Scientist: An aspartate on a strand of the target, a DUF3168 domain-containing protein from Sphingomonadales, meets two loops of our nanobody at once.

The target sequence is: MRAEFIETKSRPLRPRRTVADRVRDALQHLAAYQSNLLGHTETPWASITFAGSRHELRLEFCGITACKAGEEFIAALPDHEFAIPGQLVADATISAVESCYTPEPRMVVTATLLLLEDA

The starting nanobody is: QVQLVETGGGLVQPGGSLRLSCTASGFKIRVKFMNWVRQAPGKGLEWLSGIIGPGATTYYADSVKGRFTISRDNAKNTLYLQMNSLQPDDTAVYFCARLQIGSDGGPFAYWGQGTQVTVSS

This is the structural model for those sequences.
Amino acid sequence: MRAEFIETKSRPLRPRRTVADRVRDALQHLAAYQSNLLGHTETPWASITFAGSRHELRLEFCGITACKAGEEFIAALPDHEFAIPGQLVADATISAVESCYTPEPRMVVTATLLLLEDA
Amino acid sequence: QVQLVETGGGLVQPGGSLRLSCTASGFKIRVKFMNWVRQAPGKGLEWLSGIIGPGATTYYADSVKGRFTISRDNAKNTLYLQMNSLQPDDTAVYFCARLQIGSDGGPFAYWGQGTQVTVSS
């Protein structure tokens, strides 16, 4: 009779922070935690020399205070010094801004980042 | 407005050395992925070297590794390529380039007018 390992994997491990999690945290910090994340797309990117990922995030800023943070986010992103473990940010851009003012000020900012693995 | 201006090209004998400079305006090179590429007569573009981020991580194509050194002076907003042990096959127009995301989601580059390097006896 052979013993079987039944419970060695019965409980999920705590998830490790992913690159996507770290990108979200970095952008929320730059946004002064005034945004709601509407979407995050991560697409692998590779060449012969480089491996990494392209990230597109849609951030919603609702109300006067949040929209001011959104404007500051837009101004700061292209020159921001990211510190994401294991990753180098090759490019960071604002790819779209959608605004409306009714019933209150609101903007949706699309940020696009190109990351390279630093390993 | 983004501009890149390459200087320092010229005629050099085989085994010689040159140092190329690229002065950037309209952005700060410290936080961008800055690259050197070249185009030999009748050939496509060849990527040579890159430097990225505040940590100044460097990359080299196998064809130039050990002979070429990329560096920068962030205070002067200037990228450099030190080229040693030059051979006739290094004859090309050399461009500095900033990597950016294109409208199709892939990388593309801004580059300048280039500087000619000619290695000949």

What surrounds that aspartate?

Colleague: All structures and binding outcomes here are computed, not measured. Numbering each chain sequentially, it is target Asp91, reached by CDR1 and CDR3. The target's Phe50, Leu88, Ala90 and Leu116 form a hydrophobic patch, while its Asp79 and Glu81 lie in an acidic loop.

Scientist: Take the nanobody mutations threonine 57 to phenylalanine and glycine 105 to aspartate. Thr57 in CDR2 rests on target Leu88, and Gly105 in CDR3 grazes target Arg54. Beneficial, detrimental or neutral?

Colleague: Strongly detrimental, by prediction. No reliable binding arrangement emerges, so contacts cannot explain it. The ring may be too bulky, or the loop may need glycine's flexibility. The start remains our working design.

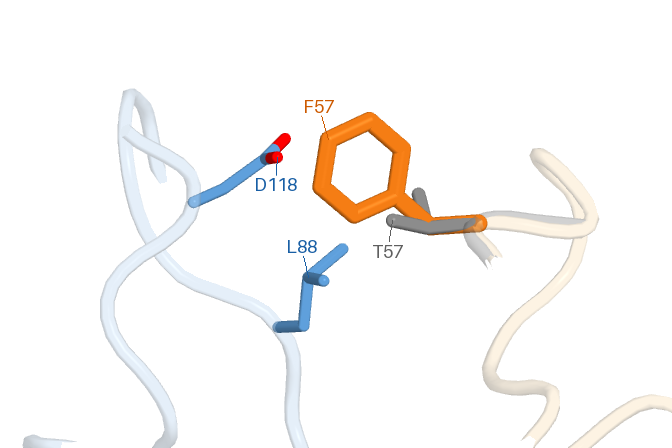
Threonine 57 to phenylalanine, overlaid on the earlier pose near target Leu88 and Asp118, with the old side chain gray, the new orange and target residues blue. Here and below, any dashes link polar atoms that lie close in one sampled model; the text counts only contacts that most of the models share.

Scientist: Lys32 in CDR1 forms a salt bridge with target Asp91 and a hydrogen bond to the target's Pro78 backbone. Pro54 in CDR2 touches target Glu81. Is lysine 32 to tryptophan with proline 54 to glutamate worth pursuing?

Colleague: No, predicted binding is far worse, with no dependable pose. Removing a positive charge and adding a negative one plausibly suits this acidic surface poorly, though the effects cannot be separated.

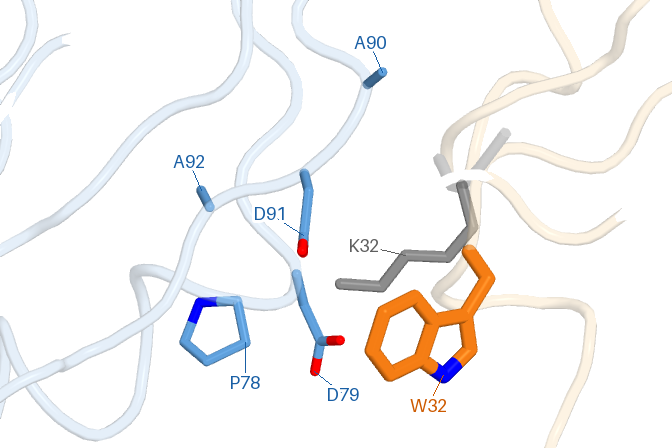
Lysine 32 to tryptophan, near target Pro78, Asp79 and Asp91.

Scientist: In CDR1, Lys28 has no steady contact, while Phe33 lies against target Phe50, Ala90 and Leu116. How does lysine 28 to leucine with phenylalanine 33 to leucine compare with the working design?

Colleague: It outperforms it in predicted affinity and replaces it. Leu28 touches target Asp79, and Leu33 keeps the target's Phe50 and Ala90 but gives up Leu116. Binder Gln100 also leaves target Asp91. The added contact or a better fit at 33 could be responsible.

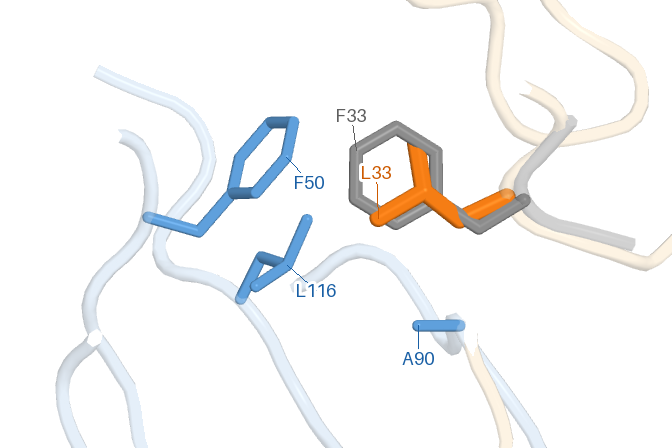
Phenylalanine 33 to leucine, near target Phe50, Ala90 and Leu116.

Scientist: That Leu33 shares target Ala90 with CDR2's Ile52, which also meets target Leu88 and Leu116. Leucine 33 to tryptophan with isoleucine 52 to arginine: keep or toss?

Colleague: Toss; predicted binding worsens sharply, and the nanobody's placement becomes uncertain. A large ring may crowd the hydrophobic patch, and burying a charge there is probably costly.

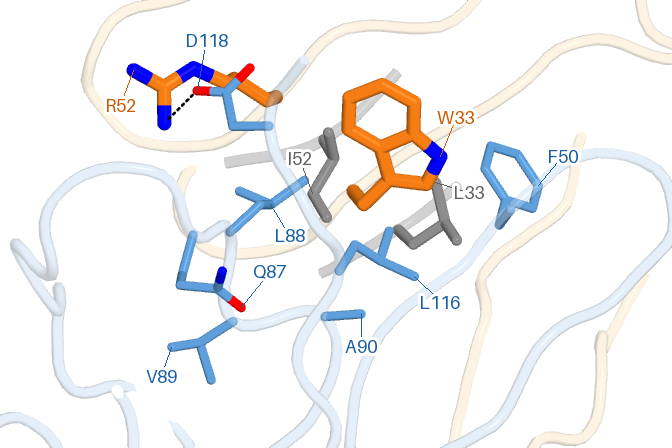
Leucine 33 to tryptophan and isoleucine 52 to arginine, near target Phe50, Leu88, Ala90 and Leu116.

Scientist: Leu28 touches target Asp79, and Lys32 still links target Pro78 and Asp91. Can I order leucine 28 to histidine with lysine 32 to tyrosine without losing binding?

Colleague: No, binding is expected to drop steeply, and no convincing complex appears. Both variants with an aromatic at 32 fare badly, which suggests that lysine's charge matters, but each carries a second mutation.

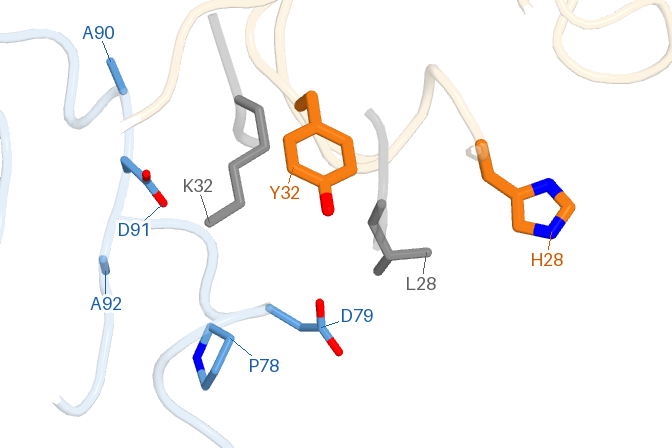
Lysine 32 to tyrosine and leucine 28 to histidine, near target Pro78, Asp79 and Asp91.

Scientist: I need something at least as good as the working design. Val31 in CDR1 contacts target Asp79 and Glu81, and Leu33 contacts target Phe50 and Ala90. Does valine 31 to threonine with leucine 33 to phenylalanine clear that bar?

Colleague: No, its predicted binding falls short. Thr31 keeps both partners, Phe33 regains target Leu116, and binder Tyr59 and Leu99 pick up target Leu88 and Leu114, respectively. These added contacts don't explain the decline, although it is consistent with leucine fitting better at 33.

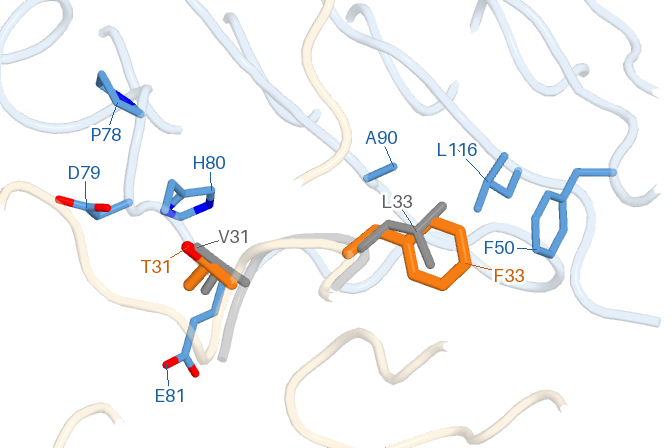
Valine 31 to threonine and leucine 33 to phenylalanine, near target Phe50, Asp79, Glu81, Ala90 and Leu116.

Scientist: Ile101 in CDR3 hydrogen-bonds through its backbone to target Asp91 and nestles against that residue and the target's Thr93, Thr112, Leu113 and Leu114. Which label fits isoleucine 101 to valine: beneficial, detrimental or neutral?

Colleague: Beneficial in the prediction, so it joins the working design. Val101 retains the hydrogen bond and every partner except target Leu113. Being one carbon smaller, it may settle more comfortably against these strands.

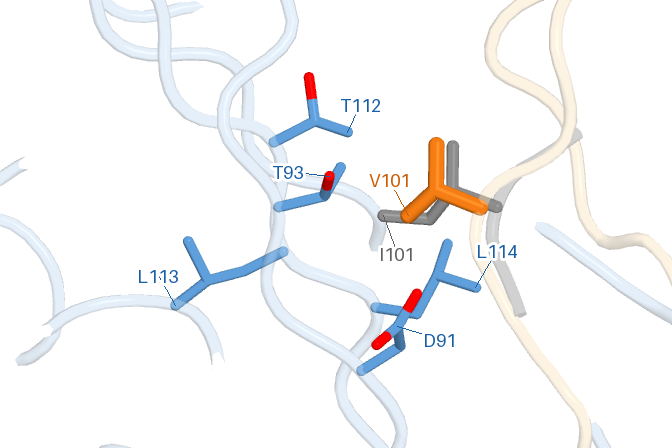
Isoleucine 101 to valine, near target Asp91, Thr93, Thr112, Leu113 and Leu114.

Scientist: Arg30 in CDR1 lies along target Glu81 and forms a salt bridge with it. Is arginine 30 to tyrosine worth pursuing?

Colleague: No, it is predicted to bind worse. Tyr30 only brushes Glu81, and binder Val31 loses its contact there too. A neutral ring cannot replace the charge pairing, which is the likely cost.

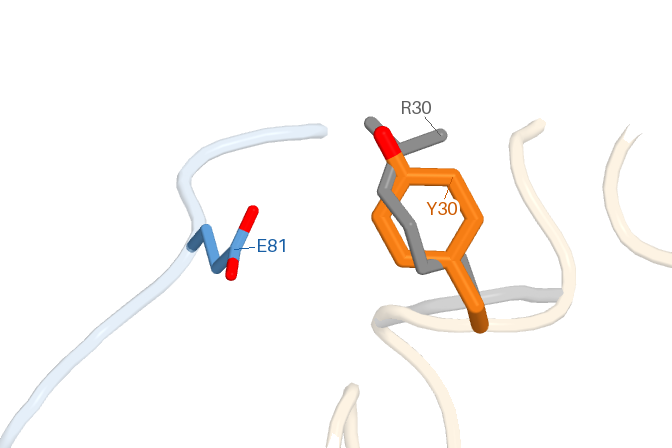
Arginine 30 to tyrosine, near target Glu81.

Scientist: Tyr59 in CDR2 leans on target Phe50, and Gly105 now makes a backbone hydrogen bond to target Arg54. How does tyrosine 59 to phenylalanine with glycine 105 to alanine compare?

Colleague: Its computed binding falls far short of the working design's. Phe59 keeps its contact, but Ala105 has no steady partner and binder Pro107 leaves target Trp45. Binder Lys32 does gain a hydrogen bond to the target's Ala92 backbone. I suspect the added methyl disturbs CDR3, though this pair doesn't isolate it.

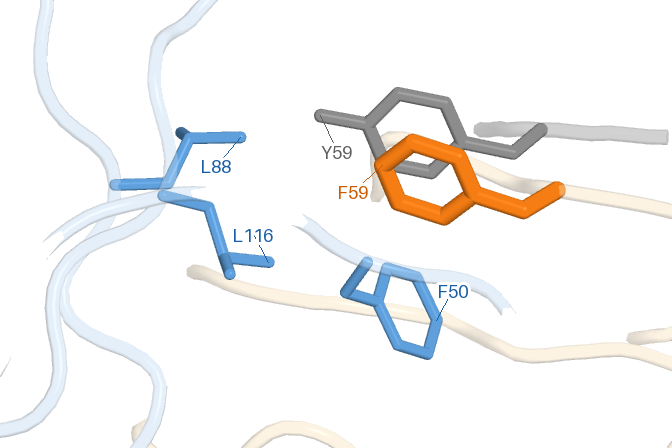
Tyrosine 59 to phenylalanine, near target Phe50, Leu88 and Leu116.

Scientist: Arg30 pairs with target Glu81. Leu33 touches target Phe50 and Ala90, now with a backbone-to-backbone hydrogen bond to the latter. Arginine 30 to lysine with leucine 33 to asparagine: keep or toss?

Colleague: Toss; modelled binding is much worse, without a trustworthy pose. Lysine preserves the charge, so a polar asparagine on the hydrophobic patch is the likelier culprit, but lysine's shorter reach could contribute.

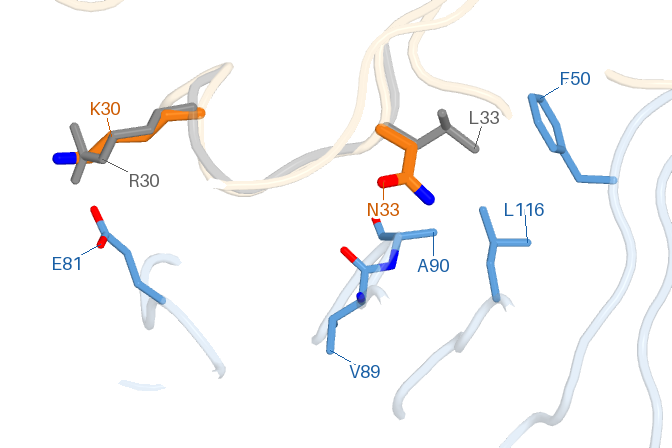
Leucine 33 to asparagine and arginine 30 to lysine, overlaid on the earlier pose near target Phe50, Glu81 and Ala90.

Scientist: Pro54 sits against target Glu81. Can I safely order proline 54 to serine alone?

Colleague: No, a large drop in binding is predicted. Ser54 hardly reaches Glu81. In CDR3, Leu99 trades target Trp45 for Leu114, Val101 loses target Thr93, and Gly105 loses its bond to target Arg54. Proline's rigidity may help position the whole binding surface.

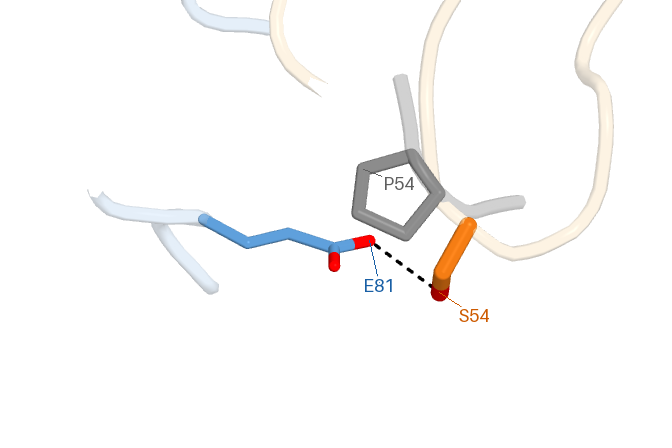
Proline 54 to serine, near target Glu81.

Scientist: Val31 rests against target Asp79 and Glu81. Does valine 31 to asparagine at least match the working design?

Colleague: No, its predicted binding is far below that bar, and there is no settled pose to inspect. Valine branches close to the backbone, and that compact shape may support CDR1 in a way asparagine cannot.

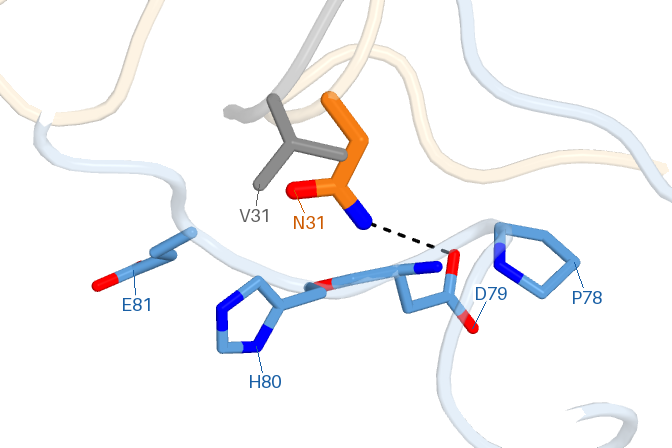
Valine 31 to asparagine, near target Pro78, Asp79, His80 and Glu81.

Scientist: Tyr59 contacts target Phe50. Is tyrosine 59 to alanine beneficial, detrimental or neutral?

Colleague: Detrimental to predicted binding. Ala59 makes no lasting contact, so the aromatic packing probably contributes. Yet removing the ring costs less than the earlier paired mutations at 59 and 105, which adds to the suspicion that Gly105 matters.

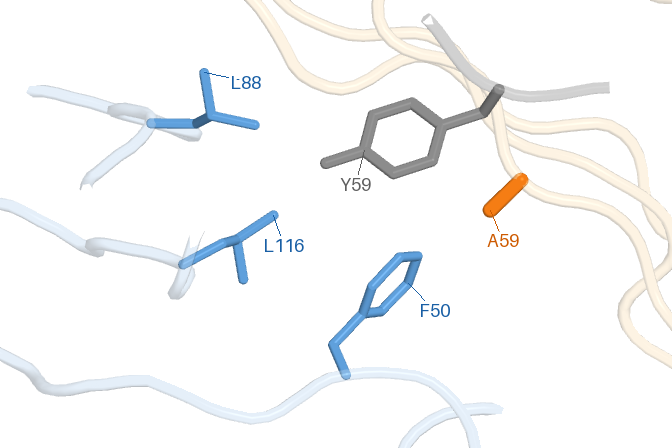
Tyrosine 59 to alanine, near target Phe50, Leu88 and Leu116.

Scientist: Val31 touches target Asp79 and Glu81, while Ala109 in CDR3 has no regular partner. Is valine 31 to threonine with alanine 109 to tyrosine worth pursuing?

Colleague: Yes, it is predicted to bind better and becomes the working design. Thr31 keeps only Glu81, and Tyr109 skims target Ser47, Thr49 and Phe50. Threonine preserves valine's branching, and tyrosine may cover the interface's edge. Such light contacts explain little, however, and Thr31 also appears in a poorer variant, so neither mutation earns sole credit.

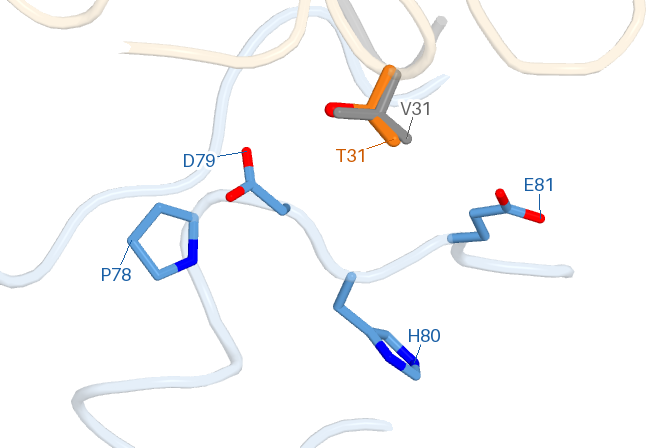
Valine 31 to threonine, near target Pro78, Asp79, His80 and Glu81.

Scientist: Gly55 in CDR2 makes no stable target contact. How does glycine 55 to aspartate compare with the working design?

Colleague: It matches it closely in predicted affinity and isn't carried forward. Asp55 also lacks a partner, which probably explains the tolerance. Binder Lys32 gains packing against target Asp91, while binder Thr31 and Pro54 lose touch with target Glu81.

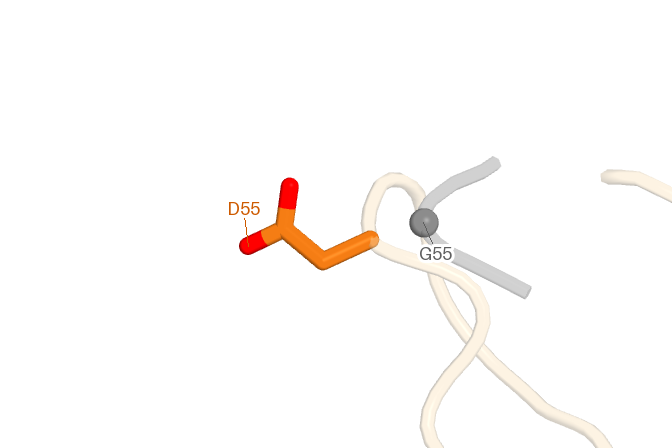
Glycine 55 to aspartate, with no target residue close enough to draw.

Scientist: Val101 contacts target Asp91, Thr93, Thr112 and Leu114, with its backbone bonded to Asp91. Valine 101 to aspartate: keep or toss?

Colleague: Toss; predicted binding worsens. Asp101 keeps the backbone bond, still touches target Thr112 and Leu114, and gains a salt bridge with target Arg54. But target Asp91 loses its salt bridge with binder Lys32 and its contact with binder Gln100, and Gly105 loses its bond to target Arg54. The new charge pair apparently fails to repay the disruption of placing one acid beside another.

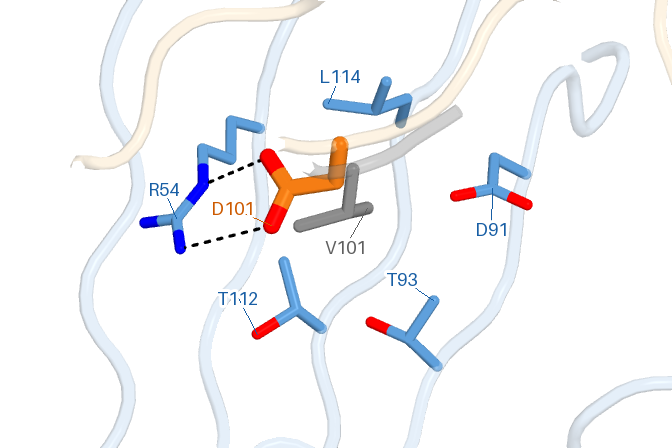
Valine 101 to aspartate, near target Arg54, Asp91, Thr93, Thr112 and Leu114.

Scientist: Which design comes out best overall?

Colleague: The one carrying lysine 28 to leucine, valine 31 to threonine, phenylalanine 33 to leucine, isoleucine 101 to valine and alanine 109 to tyrosine. It is predicted to bind far better than the start, with a confidently modelled interface.

Its sequence is: QVQLVETGGGLVQPGGSLRLSCTASGFLIRTKLMNWVRQAPGKGLEWLSGIIGPGATTYYADSVKGRFTISRDNAKNTLYLQMNSLQPDDTAVYFCARLQVGSDGGPFYYWGQGTQVTVSS

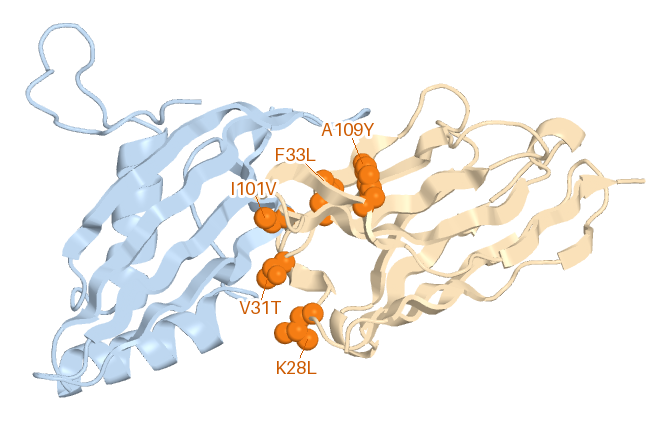
The whole final complex, with the target pale blue, the binder pale orange and side chains that differ from the start as orange spheres.

Scientist: So what does this target want from a binder?

Colleague: The predictions favor positive charges facing its acids: binder Arg30 at target Glu81, and binder Lys32 at target Asp91, joined by binder Arg98 in the final model. On the hydrophobic patch, they favor medium-sized aliphatic side chains at binder 33 and 52, with the binder's aromatic Tyr59 and framework Trp47 against target Phe50. Elsewhere on the binder, they favor a compact valine at 101, a small branched residue at 31, proline at 54 and probably glycine at 105. Leu28 and Tyr109 belong to improved variants, but their individual worth is unknown.

They argue against removing those positive charges, putting bulky or polar groups at 33 and 52, or placing an acid at 101. Extra contacts alone do not guarantee better predicted binding.